# Editing a nanobody against a bacterial DUF1844 domain-containing protein

The target was a DUF1844 domain-containing protein from bacteria.

Target sequence: MTDQPTTIDFSTFIFSLGSSALIYLGATPNPQTQKMEKNLDAARQNIEILDLLKEKTKGNLTEDEQKLMDNLLHSLRMNYVEAKNKEETKK

Starting nanobody, numbered sequentially along the chain: QLQLVESGGGLVQAGGSMRLSCAASGSIINAVMGWHRQAPGKQRELVAAILLDLTRYDDSVKGRFTISRDNTKNTVYLQMNSLKVEDTAVYYCARLDLIPGLRYYWGQGTQVTVSS

All structures and binding effects described here were computed, not measured.

## I29N/L51H

The predicted affinity of the I29N/L51H variant, set against the starting design, came out far behind. Binder L51, in CDR2, had rested against F15, G18 and S19 on a target helix, while I29, in CDR1, only grazed target T28. The variant could not be placed reliably on the target. A polar histidine may have suited the helix less well than leucine, though I29N could also have contributed. The starting design remained the current lead.

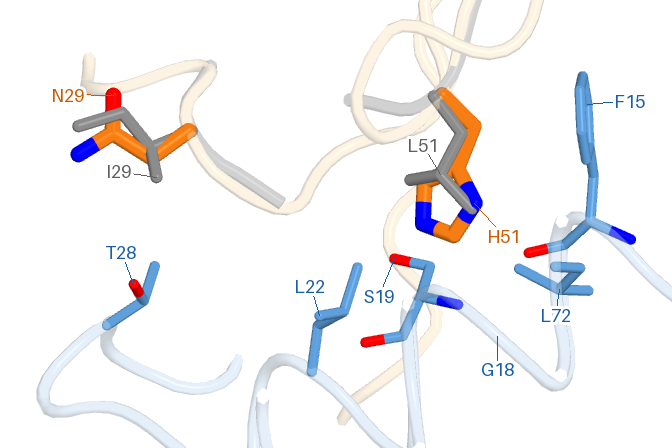
L51H and I29N laid onto the earlier pose near target F15, S19 and T28, with old side chains gray, new ones orange and target residues blue. These views use one predicted model apiece and draw its polar contacts as dashes; the description keeps to bonds found in a majority of the models.

## L51V/D97R

The L51V/D97R variant was predicted to bind far more weakly than the current lead. Valine kept binder position 51 hydrophobic but shortened its reach toward target F15. In CDR3, arginine reversed the charge of D97, which had hydrogen-bonded to target Q32. No dependable complex emerged to show which change mattered more.

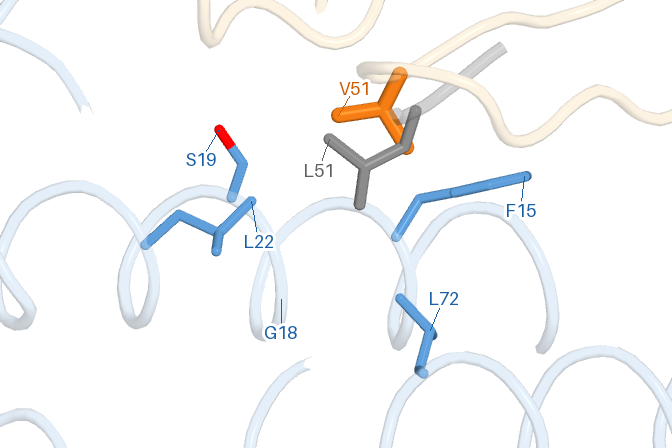
L51V beside target F15, G18, S19, L22 and L72.

## L51D/D97P

With L51D/D97P in place, the target was expected to be engaged far worse than by the current lead. Aspartate put a charge where binder L51 had covered target F15, and burying an unpaired charge is usually costly. Proline removed the side chain that had bonded to target Q32 and constrained the CDR3 backbone. Either was a plausible cause, but the binding geometry was uncertain.

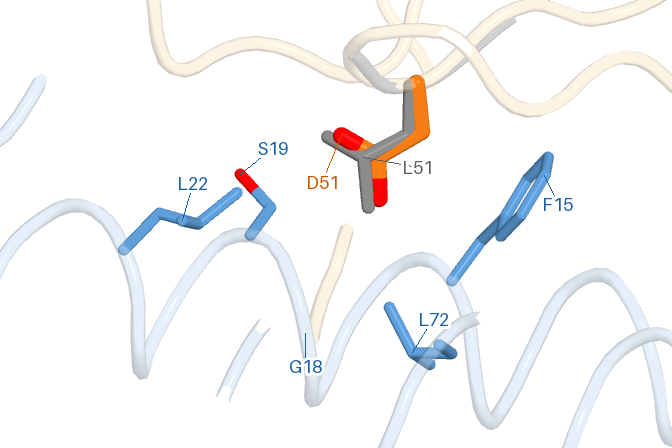
L51D laid onto the earlier pose, near target F15, G18 and S19.

## L51V/L98F

If tested, L51V/L98F should come out far behind the current lead, according to the prediction. Both binder leucines had touched the same target helix, L51 at F15, G18 and S19, and L98 at S16 and L17. The variant found no convincing placement. Since both replacements were hydrophobic, the result suggested that shape mattered as well as oiliness.

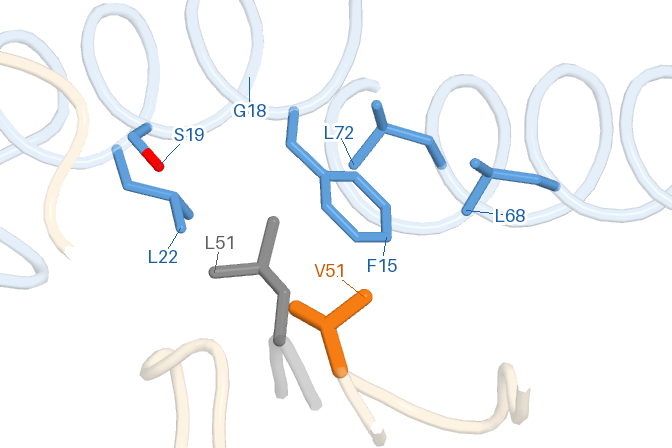
L51V among target F15, G18, S19, L22, L68 and L72.

## A49W/Y104T

The computed affinity of the A49W/Y104T variant fell far below that of the current lead. Binder A49 had sat against target F15, and binder Y104 against T6 in the target's N-terminal stretch. Tryptophan may have been too bulky for the space beside F15, although without a reliable pose this could not be separated from the loss of the tyrosine.

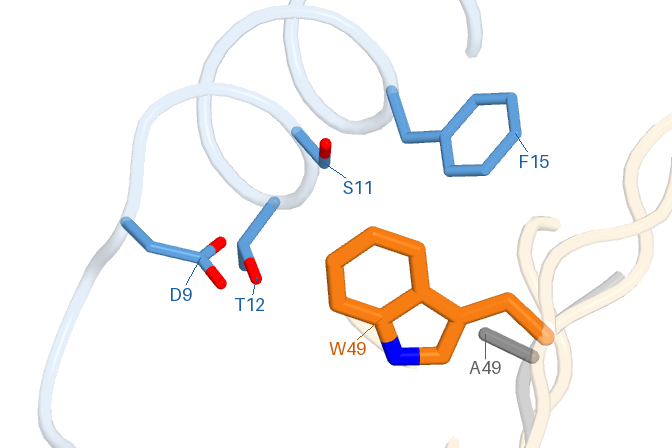
A49W near target D9, S11, T12 and F15.

## V32M/L51V

The V32M/L51V variant was expected to show far weaker binding than the current lead. Binder V32 and L51 had both touched target F15, so the edits reshaped two parts of the surface holding that ring. The new contacts could not be established. Valine at 51 had now fared badly with three different partner edits, which cast suspicion on it without isolating it.

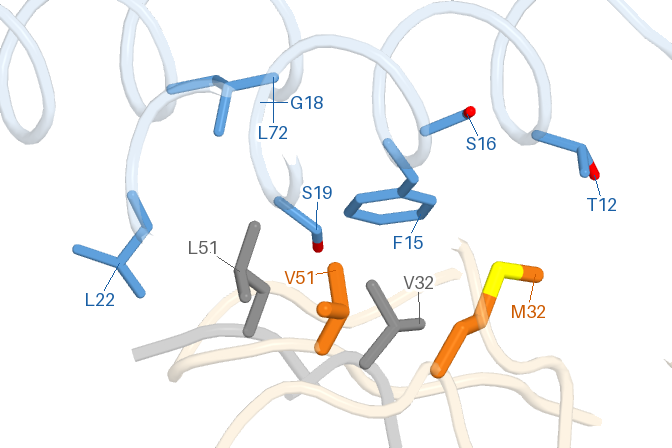
L51V and V32M around target T12, F15, S16, G18 and S19.

## I50P/D97G

With I50P/D97G in place, modelled engagement of the target was far poorer than for the current lead. Binder I50 had only brushed target F15, but proline there might have distorted the backbone carrying A49 and L51. Glycine also gave up the hydrogen bond from binder D97 to target Q32. The modelled complex was too uncertain to confirm either explanation.

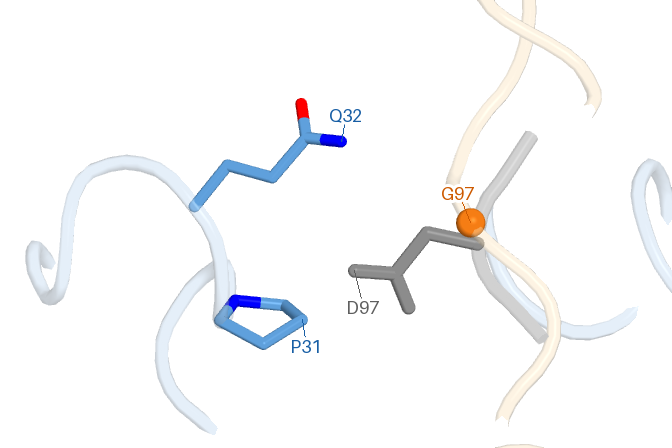
D97G beside target P31 and Q32.

## R56Y/Y104S

In a test, R56Y/Y104S would be expected to come out about level with the current lead. Binder R56 had formed a salt bridge with target D9 and touched S11. Tyrosine kept both partners, hydrogen-bonding to D9, which suggested that a neutral donor could stand in for the charge. Binder S104 made no lasting contact where Y104 had met target T6, and several contacts shifted around target S16. Neither edit was kept.

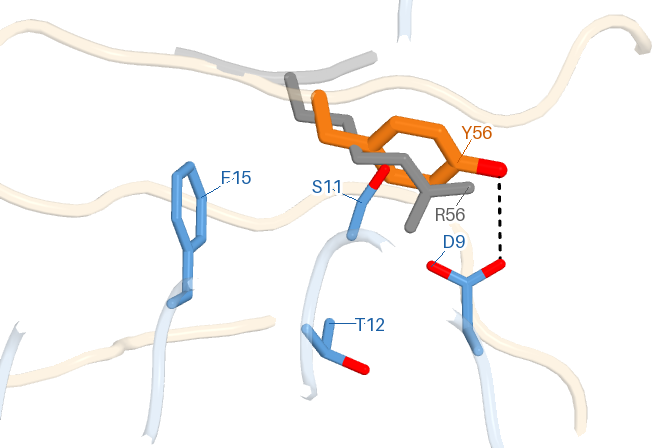
R56Y near target D9, S11, T12 and F15.

## L51D/I99V

The predicted affinity of the L51D/I99V variant came out far behind that of the current lead. Binder I99 had scarcely reached target Q32, and valine was a conservative replacement. The charge at binder position 51, where leucine had covered target F15 and G18, was therefore the likelier cause, although no trustworthy pose was available.

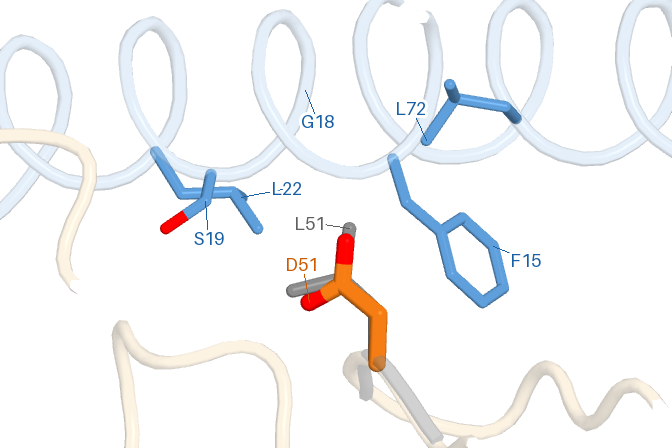
L51D overlaid on the earlier pose, with target F15, G18, S19 and L22.

## V32I/P100L

The V32I/P100L variant was predicted to show weaker binding than the current lead. Isoleucine added a carbon to binder V32, next to target F15, while leucine replaced a CDR3 proline that had leaned on target Q32. Losing the proline may have loosened the loop, but the variant had no well-defined placement from which to judge.

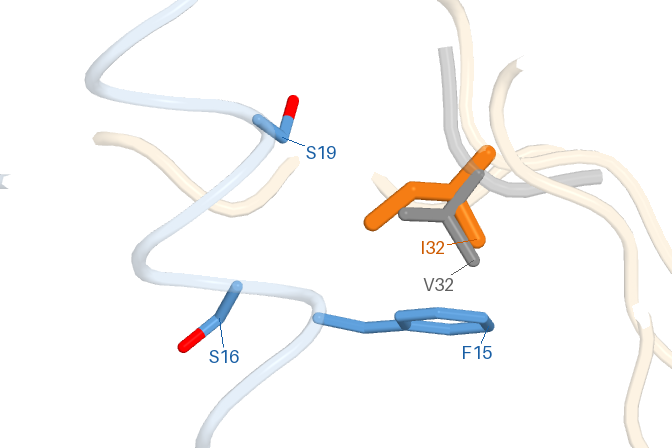
V32I beside target F15, S16 and S19.

## V32I/I99G

With V32I/I99G in place, the target was predicted to be held far less well than by the current lead. Again, no reliable complex emerged. Binder I99 had made little contact, so glycine may have acted by making CDR3 more flexible. Isoleucine at 32, which branches close to the backbone, may also have fitted awkwardly against target F15.

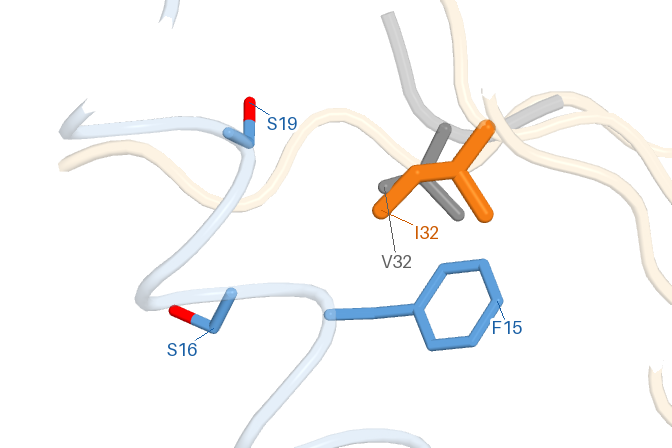
V32I with the target helix residues F15, S16 and S19.

## N30L/P100A

If tested, N30L/P100A would be expected to finish far behind the current lead. Binder N30 had hydrogen-bonded to target T28, touched L22 and bonded through its backbone to S19. Leucine could not supply a side-chain hydrogen bond, and alanine removed the proline ring that had met target Q32. The variant's placement was unresolved, leaving both as possible causes.

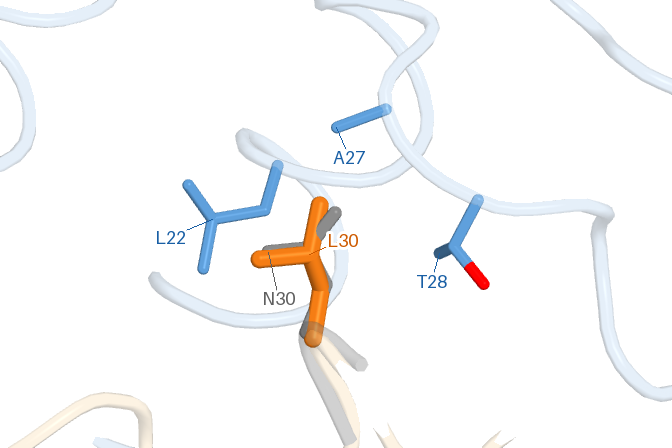
N30L near target L22, A27 and T28.

## A49Q/L102Y

The predicted affinity of the A49Q/L102Y variant, set against the current lead, came out far ahead. Binder Q49 kept alanine's contact with target F15 and also reached T12, touching it and forming a hydrogen bond. A slender, flexible side chain with a polar tip plausibly fitted where tryptophan had been too bulky.

In CDR3, Y102 lay against target Q4, whereas leucine had touched I8, and binder L98 lost its contact with target L17. The new hydrogen bond was an appealing explanation, but neither edit was tried alone. Both were carried forward, and this variant became the current lead.

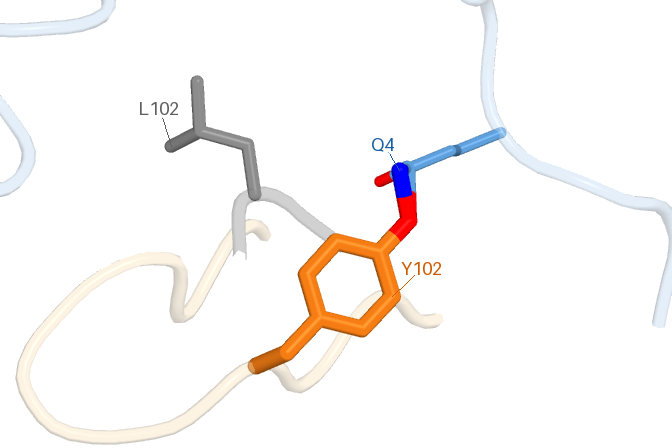
L102Y beside target Q4, with the old binder laid onto the new pose.

## V32F/L98A

The V32F/L98A variant was predicted to bind far more strongly than the current lead. Where binder V32 had touched only target F15, phenylalanine spread across F15, S16 and S19. The smaller A98 still touched target S16. A flat ring may have covered the helix better than the aliphatic side chains tried at 32, and trimming residue 98 may have made room for it.

Elsewhere, binder L2, I29 and N30 gained hydrogen bonds to target P31, T28 and A27, respectively. N30 let go of target S19 and L22, and binder Q49 lost its packing against target T12 but kept the hydrogen bond. Both edits joined A49Q/L102Y in the current lead.

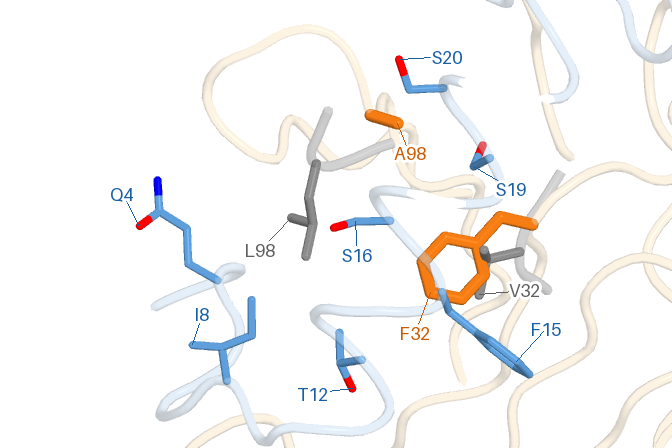
V32F and L98A near target T12, F15, S16, S19 and S20.

## L51A/D97S

With L51A/D97S in place, the target was expected to be engaged far worse than by the current lead. Binder L51 had by now spanned target F15, G18, S19 and L22, whereas alanine reached only F15. Binder S97 preserved the contact that D97 made with target P31 in this lead.

Binder Q49 lost its hydrogen bond to target T12, and new contacts from binder L96 and I99 to target S19 and S20 apparently did not compensate. Reduced coverage of the helix was the likeliest explanation, in line with the earlier edits at 51. The current lead was unchanged.

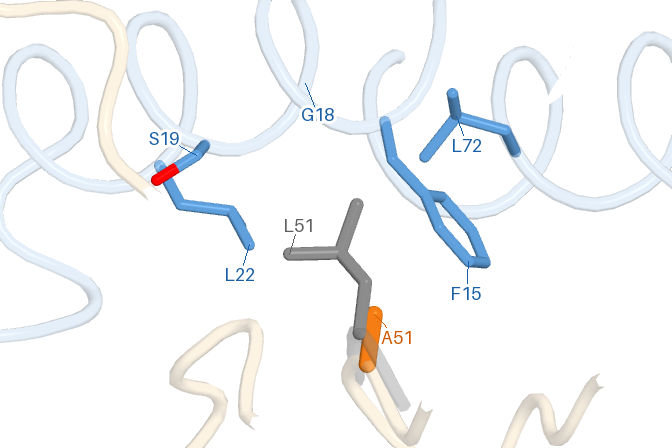
L51A beside target F15, G18, S19, L22 and L72.

## G26P/Y102R

If tested, G26P/Y102R should come out roughly level with the current lead, by the prediction. Binder P26 settled against target Q34, which glycine had hardly touched, while R102 had no stable partner in place of tyrosine's contacts with target I8 and S16. Binder I29 and I99 picked up target P29 and F13, and binder L2 lost its backbone bond to target P31. Gains and losses may have cancelled, and the edits were not kept.

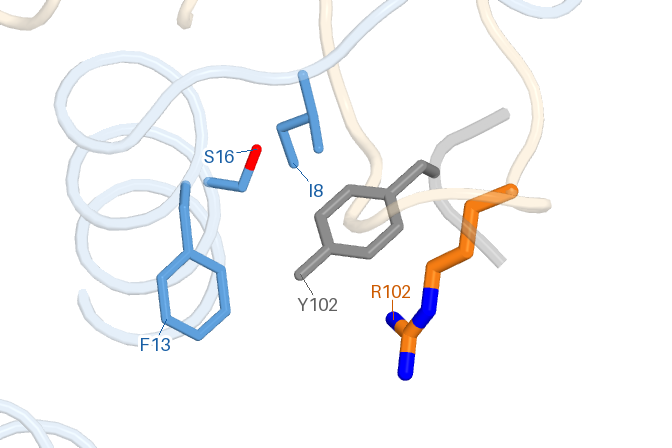
Y102R near target I8, F13 and S16.

## F32H/Y102R

The computed affinity of the F32H/Y102R variant came out about even with that of the current lead. Binder H32 retained target F15 but not S16 or S19, and R102 left target I8 and S16 to skim S20 and Y24. Binder R56 lost its bonds to target D9 and T12, while binder Q49 and L54 gained packing against target T12 and L68. The contacts did not readily explain why these losses cost so little. Neither edit was adopted.

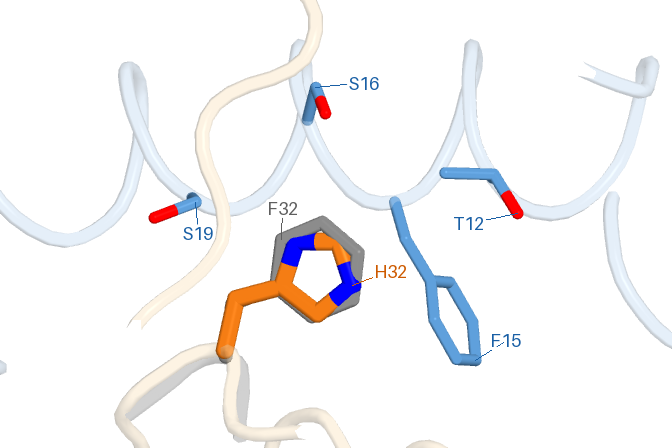
F32H beside target T12, F15, S16 and S19.

## The final design

The best design overall carried V32F/A49Q/L98A/L102Y and was predicted to bind far better than the starting nanobody, with a confidently modelled interface.

Final sequence: QLQLVESGGGLVQAGGSMRLSCAASGSIINAFMGWHRQAPGKQRELVAQILLDLTRYDDSVKGRFTISRDNTKNTVYLQMNSLKVEDTAVYYCARLDAIPGYRYYWGQGTQVTVSS

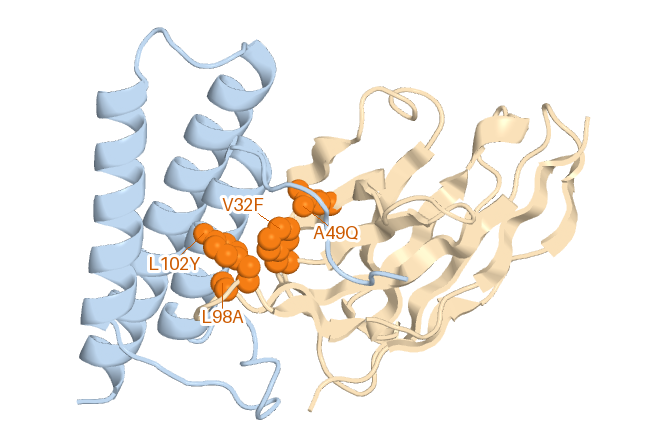
The whole final complex, with the target pale blue, the binder pale orange and side chains that differ from the start as orange spheres.

## What this target wants from a binder

The predictions favored close coverage of the target helix around F15, supplied by binder positions 32, 49, 51 and 54. Leucine at 51 had the most consistent support: every variant with histidine, aspartate, valine or alanine there fell far behind, although each carried a second edit. An aromatic ring at 32 was favored together with a small residue at 98, and glutamine at 49, bonding to target T12, was favored together with tyrosine at 102. Binder L52 and L54, never edited, extended the hydrophobic contact to target L22 and L72.

Around this core, the favored design made polar contacts, from binder N30 to the backbone of target A27, from binder R56 to target D9 and T12, and from binder K62 to target D64. Binder positions 26, 56, 102 and 104 appeared more tolerant, since paired edits there left predicted binding about the same.

The predictions argued chiefly against a shorter, polar or charged side chain at binder position 51. More tentatively, they disfavored great bulk at 49, isoleucine or methionine at 32, loss of the polar side chain at 30, replacement of P100, and the proline or glycine edits tried at 50, 97 and 99.